Researcher: The target is a bacterial PIN domain-containing protein, and the surface our helical minibinder covers is a patch of strands bordered by loops and a helix.

The target sequence is: MSEIIFADTSFLIAFYNKKDDKHPTARLLVQNLIHQQTSVAFIITDYIFDETLTTVMRQGGKNLAVDIARKIYESPSIKIFPIDSEIFNLSYDMFINYRDQMWSFTDCTSFCFLRRYKDALKVAAFDRHFIAAGFHVIPEIQS

The 70-residue starting binder is: SAARDNANFMRILVRKLSEPEAQELINGQFNDRQLEGVLEELKDDDDSDAVVIKKIIRRLLKAHREAAAQ

Predicted complex (target, then binder):
């Protein structure tokens, strides 16, 4: 069984920062995929990479952020994809037009990136924005 | 090995995405040395996923060589 999983900032922080409240949940999700012999490709964007490291640096300092950056960069299962100008422009349009949604610009880049692949990807996230935007989010909320 | 890890990543892409979508992501992520490494890793593999991956890689390497020649 194969899965492509887009990892949101909340999931990456949880997975790599042992002090995060969701650390056990994030680690267990990956352990279960391995136990089920699921082949997994994790995809993040450069905007997600930036937001993750910026947030971790603010929470726990530069050394922690560098350690996590190295782990992401060196993982054979994670690839970082740049946001291109087409997605950037679509994200701008989304950001300005969905005034009632508290979506960050990074959220908009993620949503526009994901829509290019017509729901082929699952999303690993702990915030509710991806559910509200209509994506298949893991871990499942209803356990 | 790095080549085997990259080949495994590409297999997942071609299983879940259309060929153009997989090609776009592969082109954005792997340099020519990495692409050549995967091509060698899969040289004797005739599985349908491997066939698609090798087709994509040959197409990308050709395009990269043509771009470099101008």
């Amino acid at each position: 069984m194969s899965e492509i999983i887009f990892a949101d900032t909340s999931f990456l922080i949880a997975f790599y920062n042992k002090k995060d409240d969701k650390h056990p949940t994030a680690r267990l999700l990956v352990q279960n995929l391995i136990h089920q012999q699921t082949s997994v490709a994790f995809i993040i964007t450069d905007y997600i990479f930036d937001e993750t490291l910026t947030t971790v640096m603010r929470q726990g300092g530069k050394n922690l952020a560098v350690d996590i950056a190295r782990k992401i960069y060196e993982s054979p299962s994670i690839k970082i994809f740049p946001i291109d100008s087409e997605i950037f422009n679509l994200s701008y349009d989304m950001f300005i037009n969905y005034r009632d949604q508290m979506w960050s610009f990074t959220d908009c880049t993620s949503f526009c990136f994901l829509r290019r692949y017509k729901d082929a990807l699952k999303v690993a996230a702990f915030d509710r924005h991806f559910i509200a935007a209509g994506f298949h989010v893991i871990p499942e909320i209803q356990s | 090995s790095a080549a085997r890890d990259n080949a495994n990543f590409m297999r997942i892409l071609v299983r879940k995405l259309s060929e153009p979508e997989a090609q776009e992501l592969i082109n954005g992520q792997f340099n020519d040395r990495q692409l050549e490494g995967v091509l060698e890793e899969l040289k004797d593999d005739d599985d349908s996923d491997a066939v698609v991956i090798k087709k994509i890689i040959r197409r990308l390497l050709k395009a990269h060589r043509e771009a470099a020649a101008q």

Modeller: Every structure and outcome here is a prediction, with no binding measurements behind it. Each mutant is compared with the best so far, the working design.

Researcher: Binder L25, in helix 2, rests against the target's F81 and Y117. Is L25V beneficial, detrimental or neutral?

Modeller: Strongly detrimental, by prediction. No reliable bound arrangement emerges. Valine is shorter and may fail to reach those aromatic rings. We keep leucine.

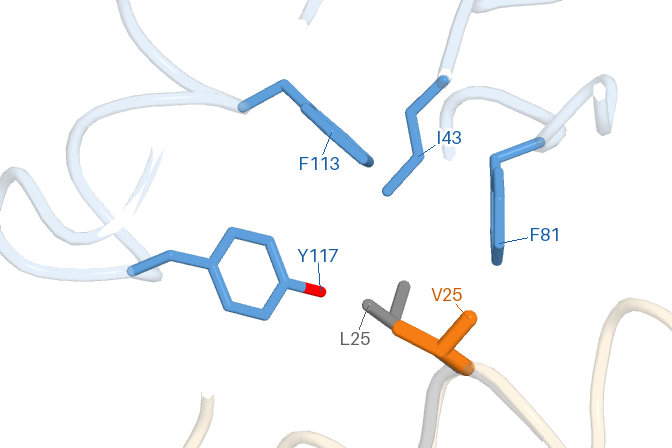
L25V overlaid on the earlier pose near target F81 and Y117, with the old side chain gray, the new one orange and target residues blue. Dashes in these pictures mark polar contacts in a single prediction; the text follows the consensus of the predictions, so the two can differ.

Researcher: Binder F9, in helix 1, touches target A41, S77 and K79. Does F9Y improve binding?

Modeller: Yes, a large predicted improvement. Tyrosine keeps those contacts and hydrogen-bonds to the backbone of target F42, which probably anchors the ring. Elsewhere, binder E24 gains a hydrogen bond to target Y117, and binder L25 reaches target F113. This becomes the working design.

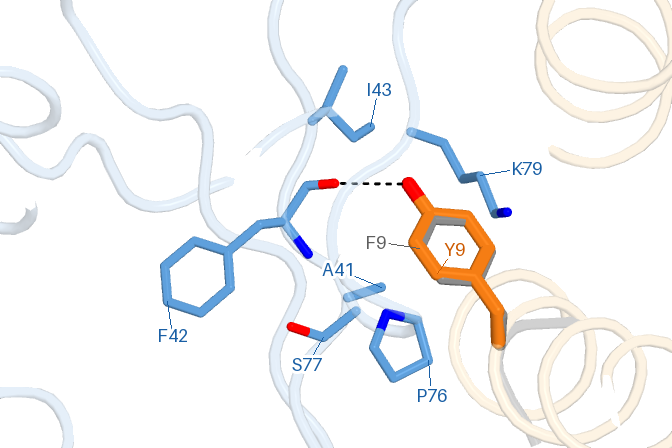
F9Y beside target A41, F42, S77 and K79.

Researcher: Binder L25 now meets target F81, F113 and Y117. True or false: L25R binds less tightly than the working design.

Modeller: True, much less tightly in the prediction, with no dependable placement. This aromatic patch probably cannot compensate for burying arginine's charge.

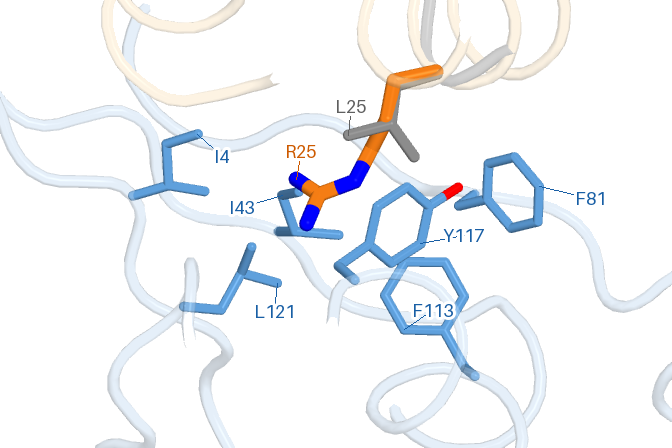
L25R overlaid on the earlier pose near target F81, F113 and Y117.

Researcher: Binder E21, in helix 2, lies against target Y117. Is binding better after E21R, or not?

Modeller: Not better; it is predicted to be far worse. The mutant has no convincing docked position, so contacts cannot explain the drop. Repulsion from target R116 is only a possibility. E21 stays.

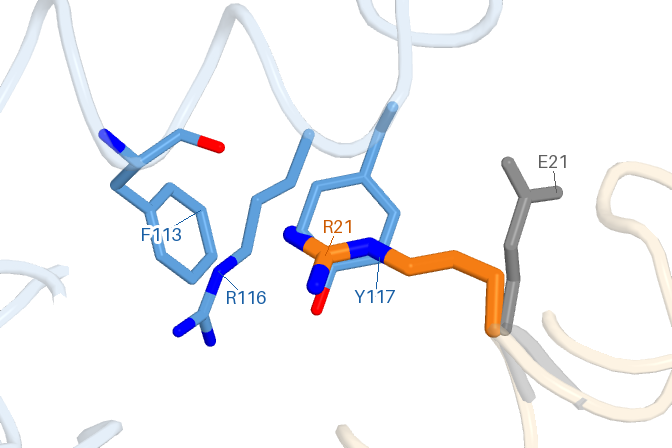
E21R overlaid on the earlier pose near target F113, R116 and Y117.

Researcher: Binder Q29, in helix 2, contacts target K79 and F81. Does Q29I make the binder stickier?

Modeller: Yes, stickier as modelled. Isoleucine touches the same residues, but its hydrocarbon probably suits the phenyl ring and lysine's nonpolar stem better than an amide does. Q29I joins F9Y in the working design.

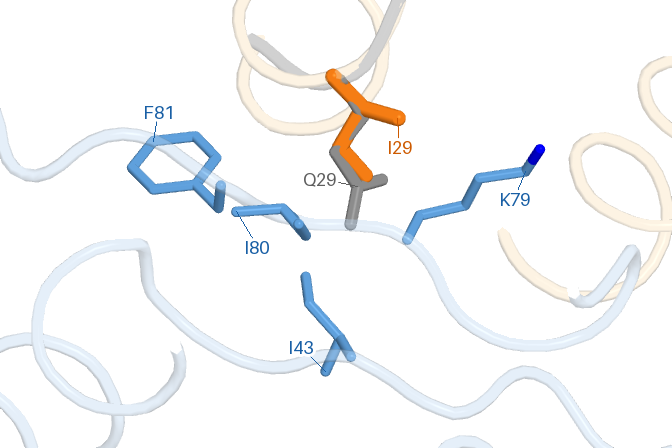
Q29I beside target K79 and F81.

Researcher: Binder D5, in helix 1, leans on target P76. Which label fits D5E: beneficial, detrimental or neutral?

Modeller: Neutral, by prediction. Glutamate still touches that proline, and its extra length finds no new partner. We keep D5.

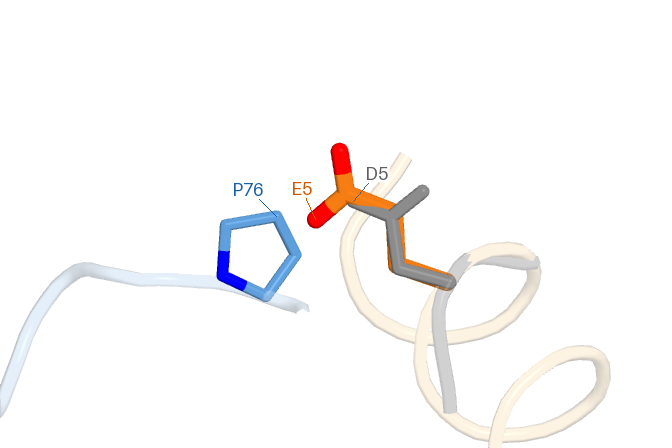
D5E beside target P76.

Researcher: Binder E24, in helix 2, lies against target R116 and forms a salt bridge with it. It also hydrogen-bonds to target Y117 and sits near the target's negative D84. Is E24R an improvement?

Modeller: No, predicted binding is neither better nor worse. Arginine still touches target R116, now as a like charge, and loses the salt bridge and hydrogen bond. Those bonds may be worth little, or relief of repulsion from target D84 may offset them. E24 stays.

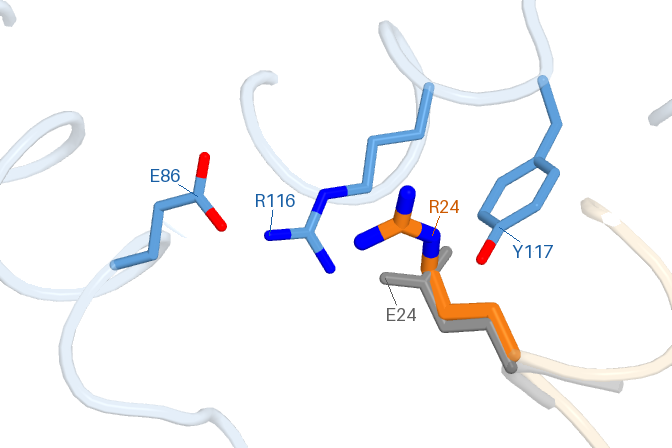
E24R beside target E86, R116 and Y117.

Researcher: Binder Y9 touches target A41, F42, S77 and K79, with its hydrogen bond to the F42 backbone. True or false: Y9N loosens binding.

Modeller: True, the computed loss is large. The binder shifts, and asparagine lands on target I4. Among other rearrangements, binder N6 trades its hydrogen bond with target K79 for one with S39, and binder D5 leaves target P76. A small polar group apparently cannot replace the ring in holding helix 1 in place.

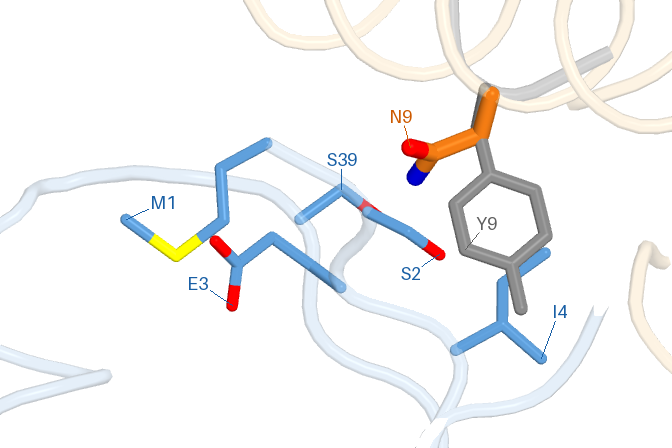
Y9N near target S2, I4 and S39, with the old binder overlaid on the new pose.

Researcher: In the working design, binder L25 nestles among target I43, F81, F113 and Y117. Is binding better after L25K, or not?

Modeller: No, it is expected to be far worse, and no trustworthy complex appears. As with arginine, the likely cost is putting a charge among hydrophobic side chains.

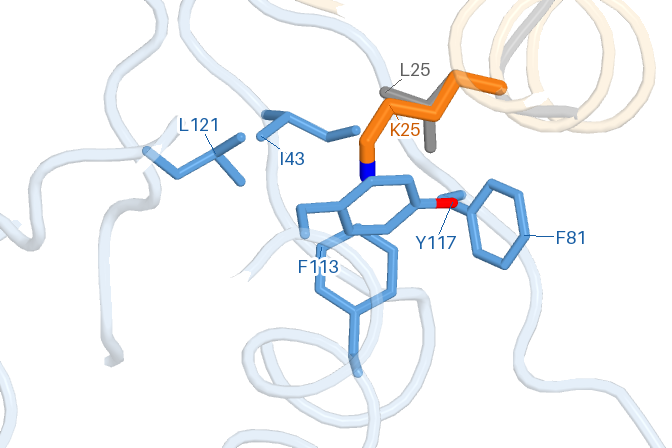
L25K overlaid on the earlier pose near target I43, F81, F113 and Y117.

Researcher: Binder Y9 still sits against target A41, F42, S77 and K79, bonded to the F42 backbone. Does Y9W make the binder stickier?

Modeller: No, about equally sticky in the prediction. Tryptophan touches target A41, I43, S77 and K79, and hydrogen-bonds to the S77 backbone instead. It seems another way to combine an aromatic ring with a hydrogen-bond donor. We keep tyrosine.

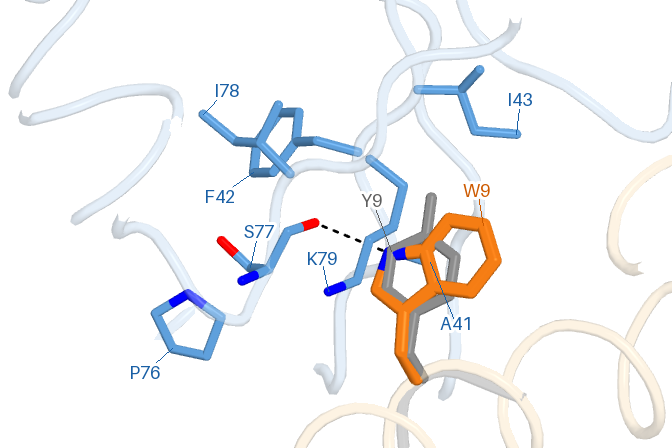
Y9W beside target A41, I43, S77 and K79.

Researcher: Binder I12, in helix 1, fits against target S2, S39, V40 and A41. Would you call I12Y beneficial, detrimental or neutral?

Modeller: Detrimental, by a wide predicted margin. The binder moves, and the new tyrosine touches target A120 and hydrogen-bonds to its backbone. Binder Y9 leaves target A41 and meets I4, while binder D5 moves from target P76 to T38. The ring is probably too bulky for the original site.

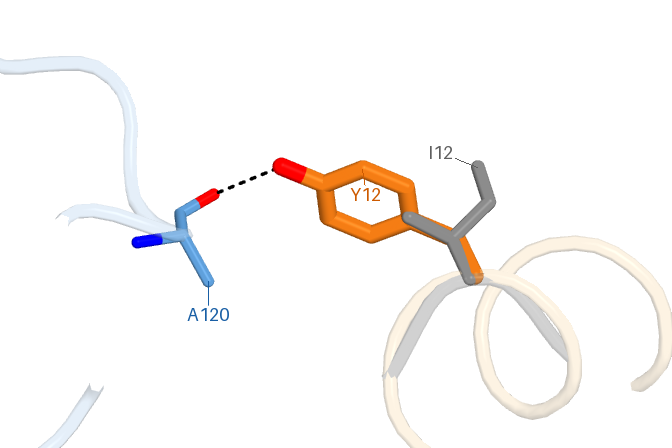
I12Y near target A120, with the old binder overlaid on the new pose.

Researcher: Binder L17, in the loop between helices 1 and 2, touches target I4. Does L17G improve binding?

Modeller: No, it is a large predicted regression, and the binder's placement becomes uncertain. Glycine removes the hydrophobic side chain and may also loosen the connection between the helices.

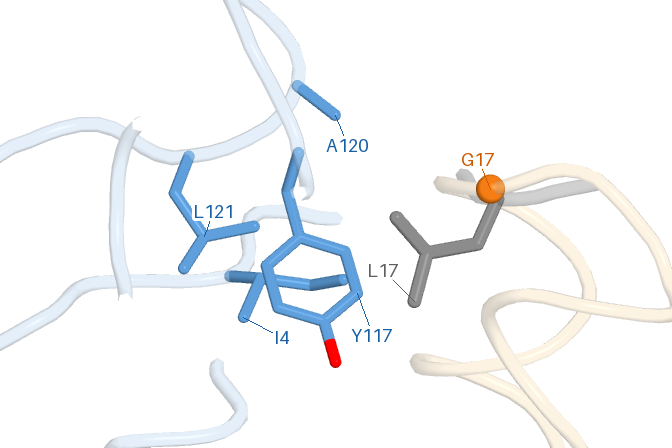
L17G overlaid on the earlier pose near target I4, Y117, A120 and L121.

Researcher: Binder E21 still touches target Y117, and the working design now includes Q29I. True or false: E21R binds less tightly in this background.

Modeller: False; computed binding is roughly equal. Arginine contacts target R116 and Y117 and hydrogen-bonds to the R116 backbone, perhaps offsetting the like charges. The same swap fared far worse before Q29I, so a firmer interface may tolerate it, though the contacts don't establish that. E21 stays.

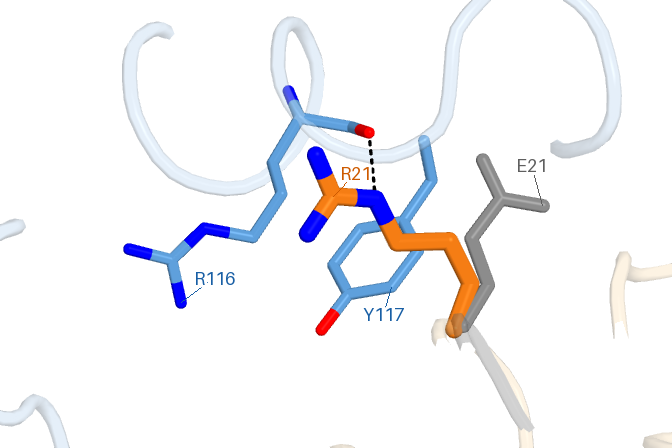
E21R beside target R116 and Y117.

Researcher: Back to binder D5, against target P76. Is binding better after D5F, or not?

Modeller: Not better; essentially unchanged as modelled. Phenylalanine also touches only that proline, suggesting a peripheral position with little to gain from a ring. We keep D5.

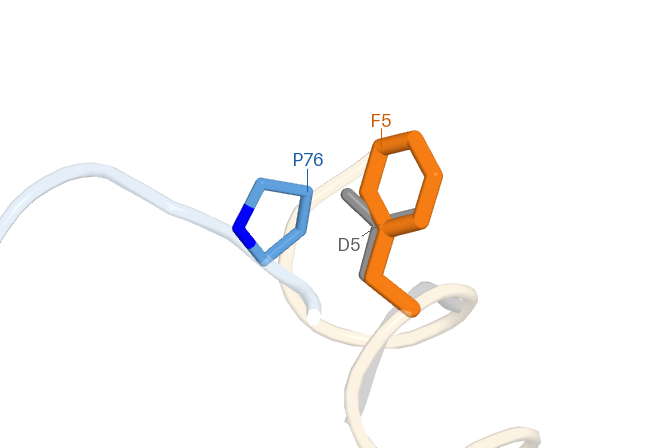
D5F beside target P76.

Researcher: Binder R15, in helix 1, hydrogen-bonds to target S2. Does R15I make the binder stickier?

Modeller: No, it is predicted to be about as sticky. Isoleucine only grazes that serine, so the lost hydrogen bond probably contributes little. R15 stays.

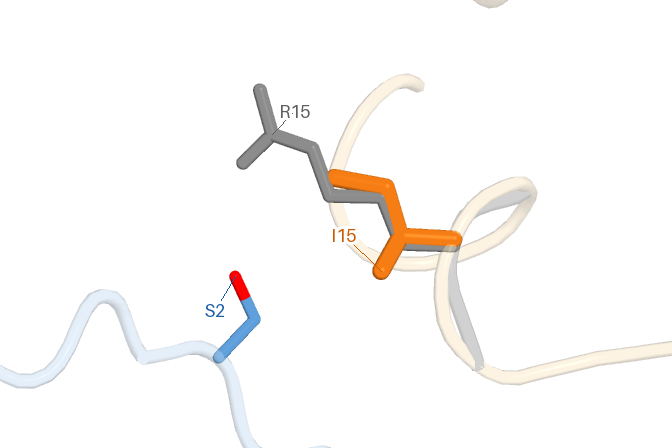
R15I beside target S2.

Researcher: Binder L25 remains against target I43, F81, F113 and Y117. Choose a label for L25I: beneficial, detrimental or neutral.

Modeller: Neutral, in the prediction. Isoleucine retains target I43 and Y117 but loses F81 and F113. Hydrophobic bulk equal to leucine's may suffice where valine's does not, although the valine mutant also lacked F9Y and Q29I. We keep leucine.

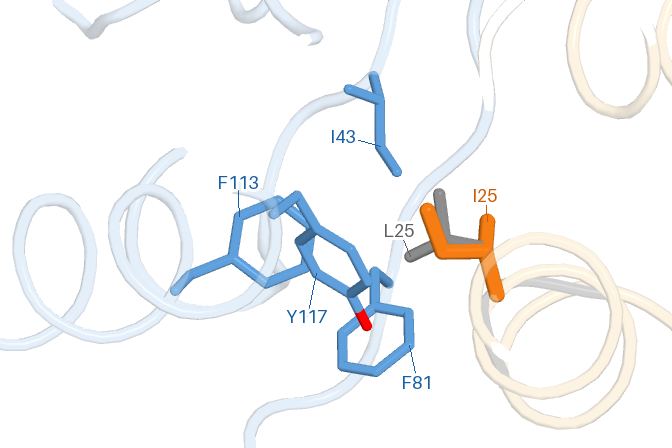
L25I beside target I43, F81, F113 and Y117.

Researcher: Which design comes out best overall?

Modeller: The one carrying F9Y and Q29I. It is predicted to bind far better than the start, with a confidently modelled interface.

Its sequence is: SAARDNANYMRILVRKLSEPEAQELINGIFNDRQLEGVLEELKDDDDSDAVVIKKIIRRLLKAHREAAAQ

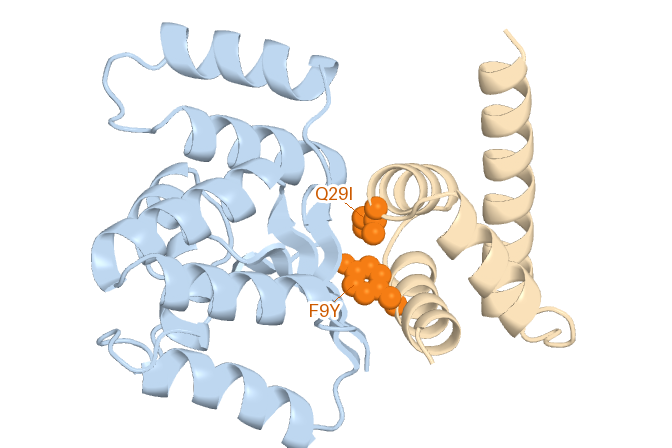
The whole final complex, with the target pale blue, the binder pale orange and the side chains changed by F9Y and Q29I as orange spheres.

Researcher: What does this target want from a binder?

Modeller: The predictions favor an aromatic residue at binder position 9 that can hydrogen-bond to the target backbone, either tyrosine or tryptophan. They favor leucine or isoleucine at 25, facing the hydrophobic patch around target I43 and Y117, and isoleucine at 29, against target K79 and F81. Binder I12 and L17 are worth keeping as aliphatic contacts with the target's strands.

Binder positions 5, 15 and 24 tolerate the swaps tried without gaining from them, while arginine at 21 appears to depend on the background. The predictions argue against a positive charge at 25, and probably a smaller side chain there, as well as losing the ring at 9, adding a bulky ring at 12, or placing glycine at 17.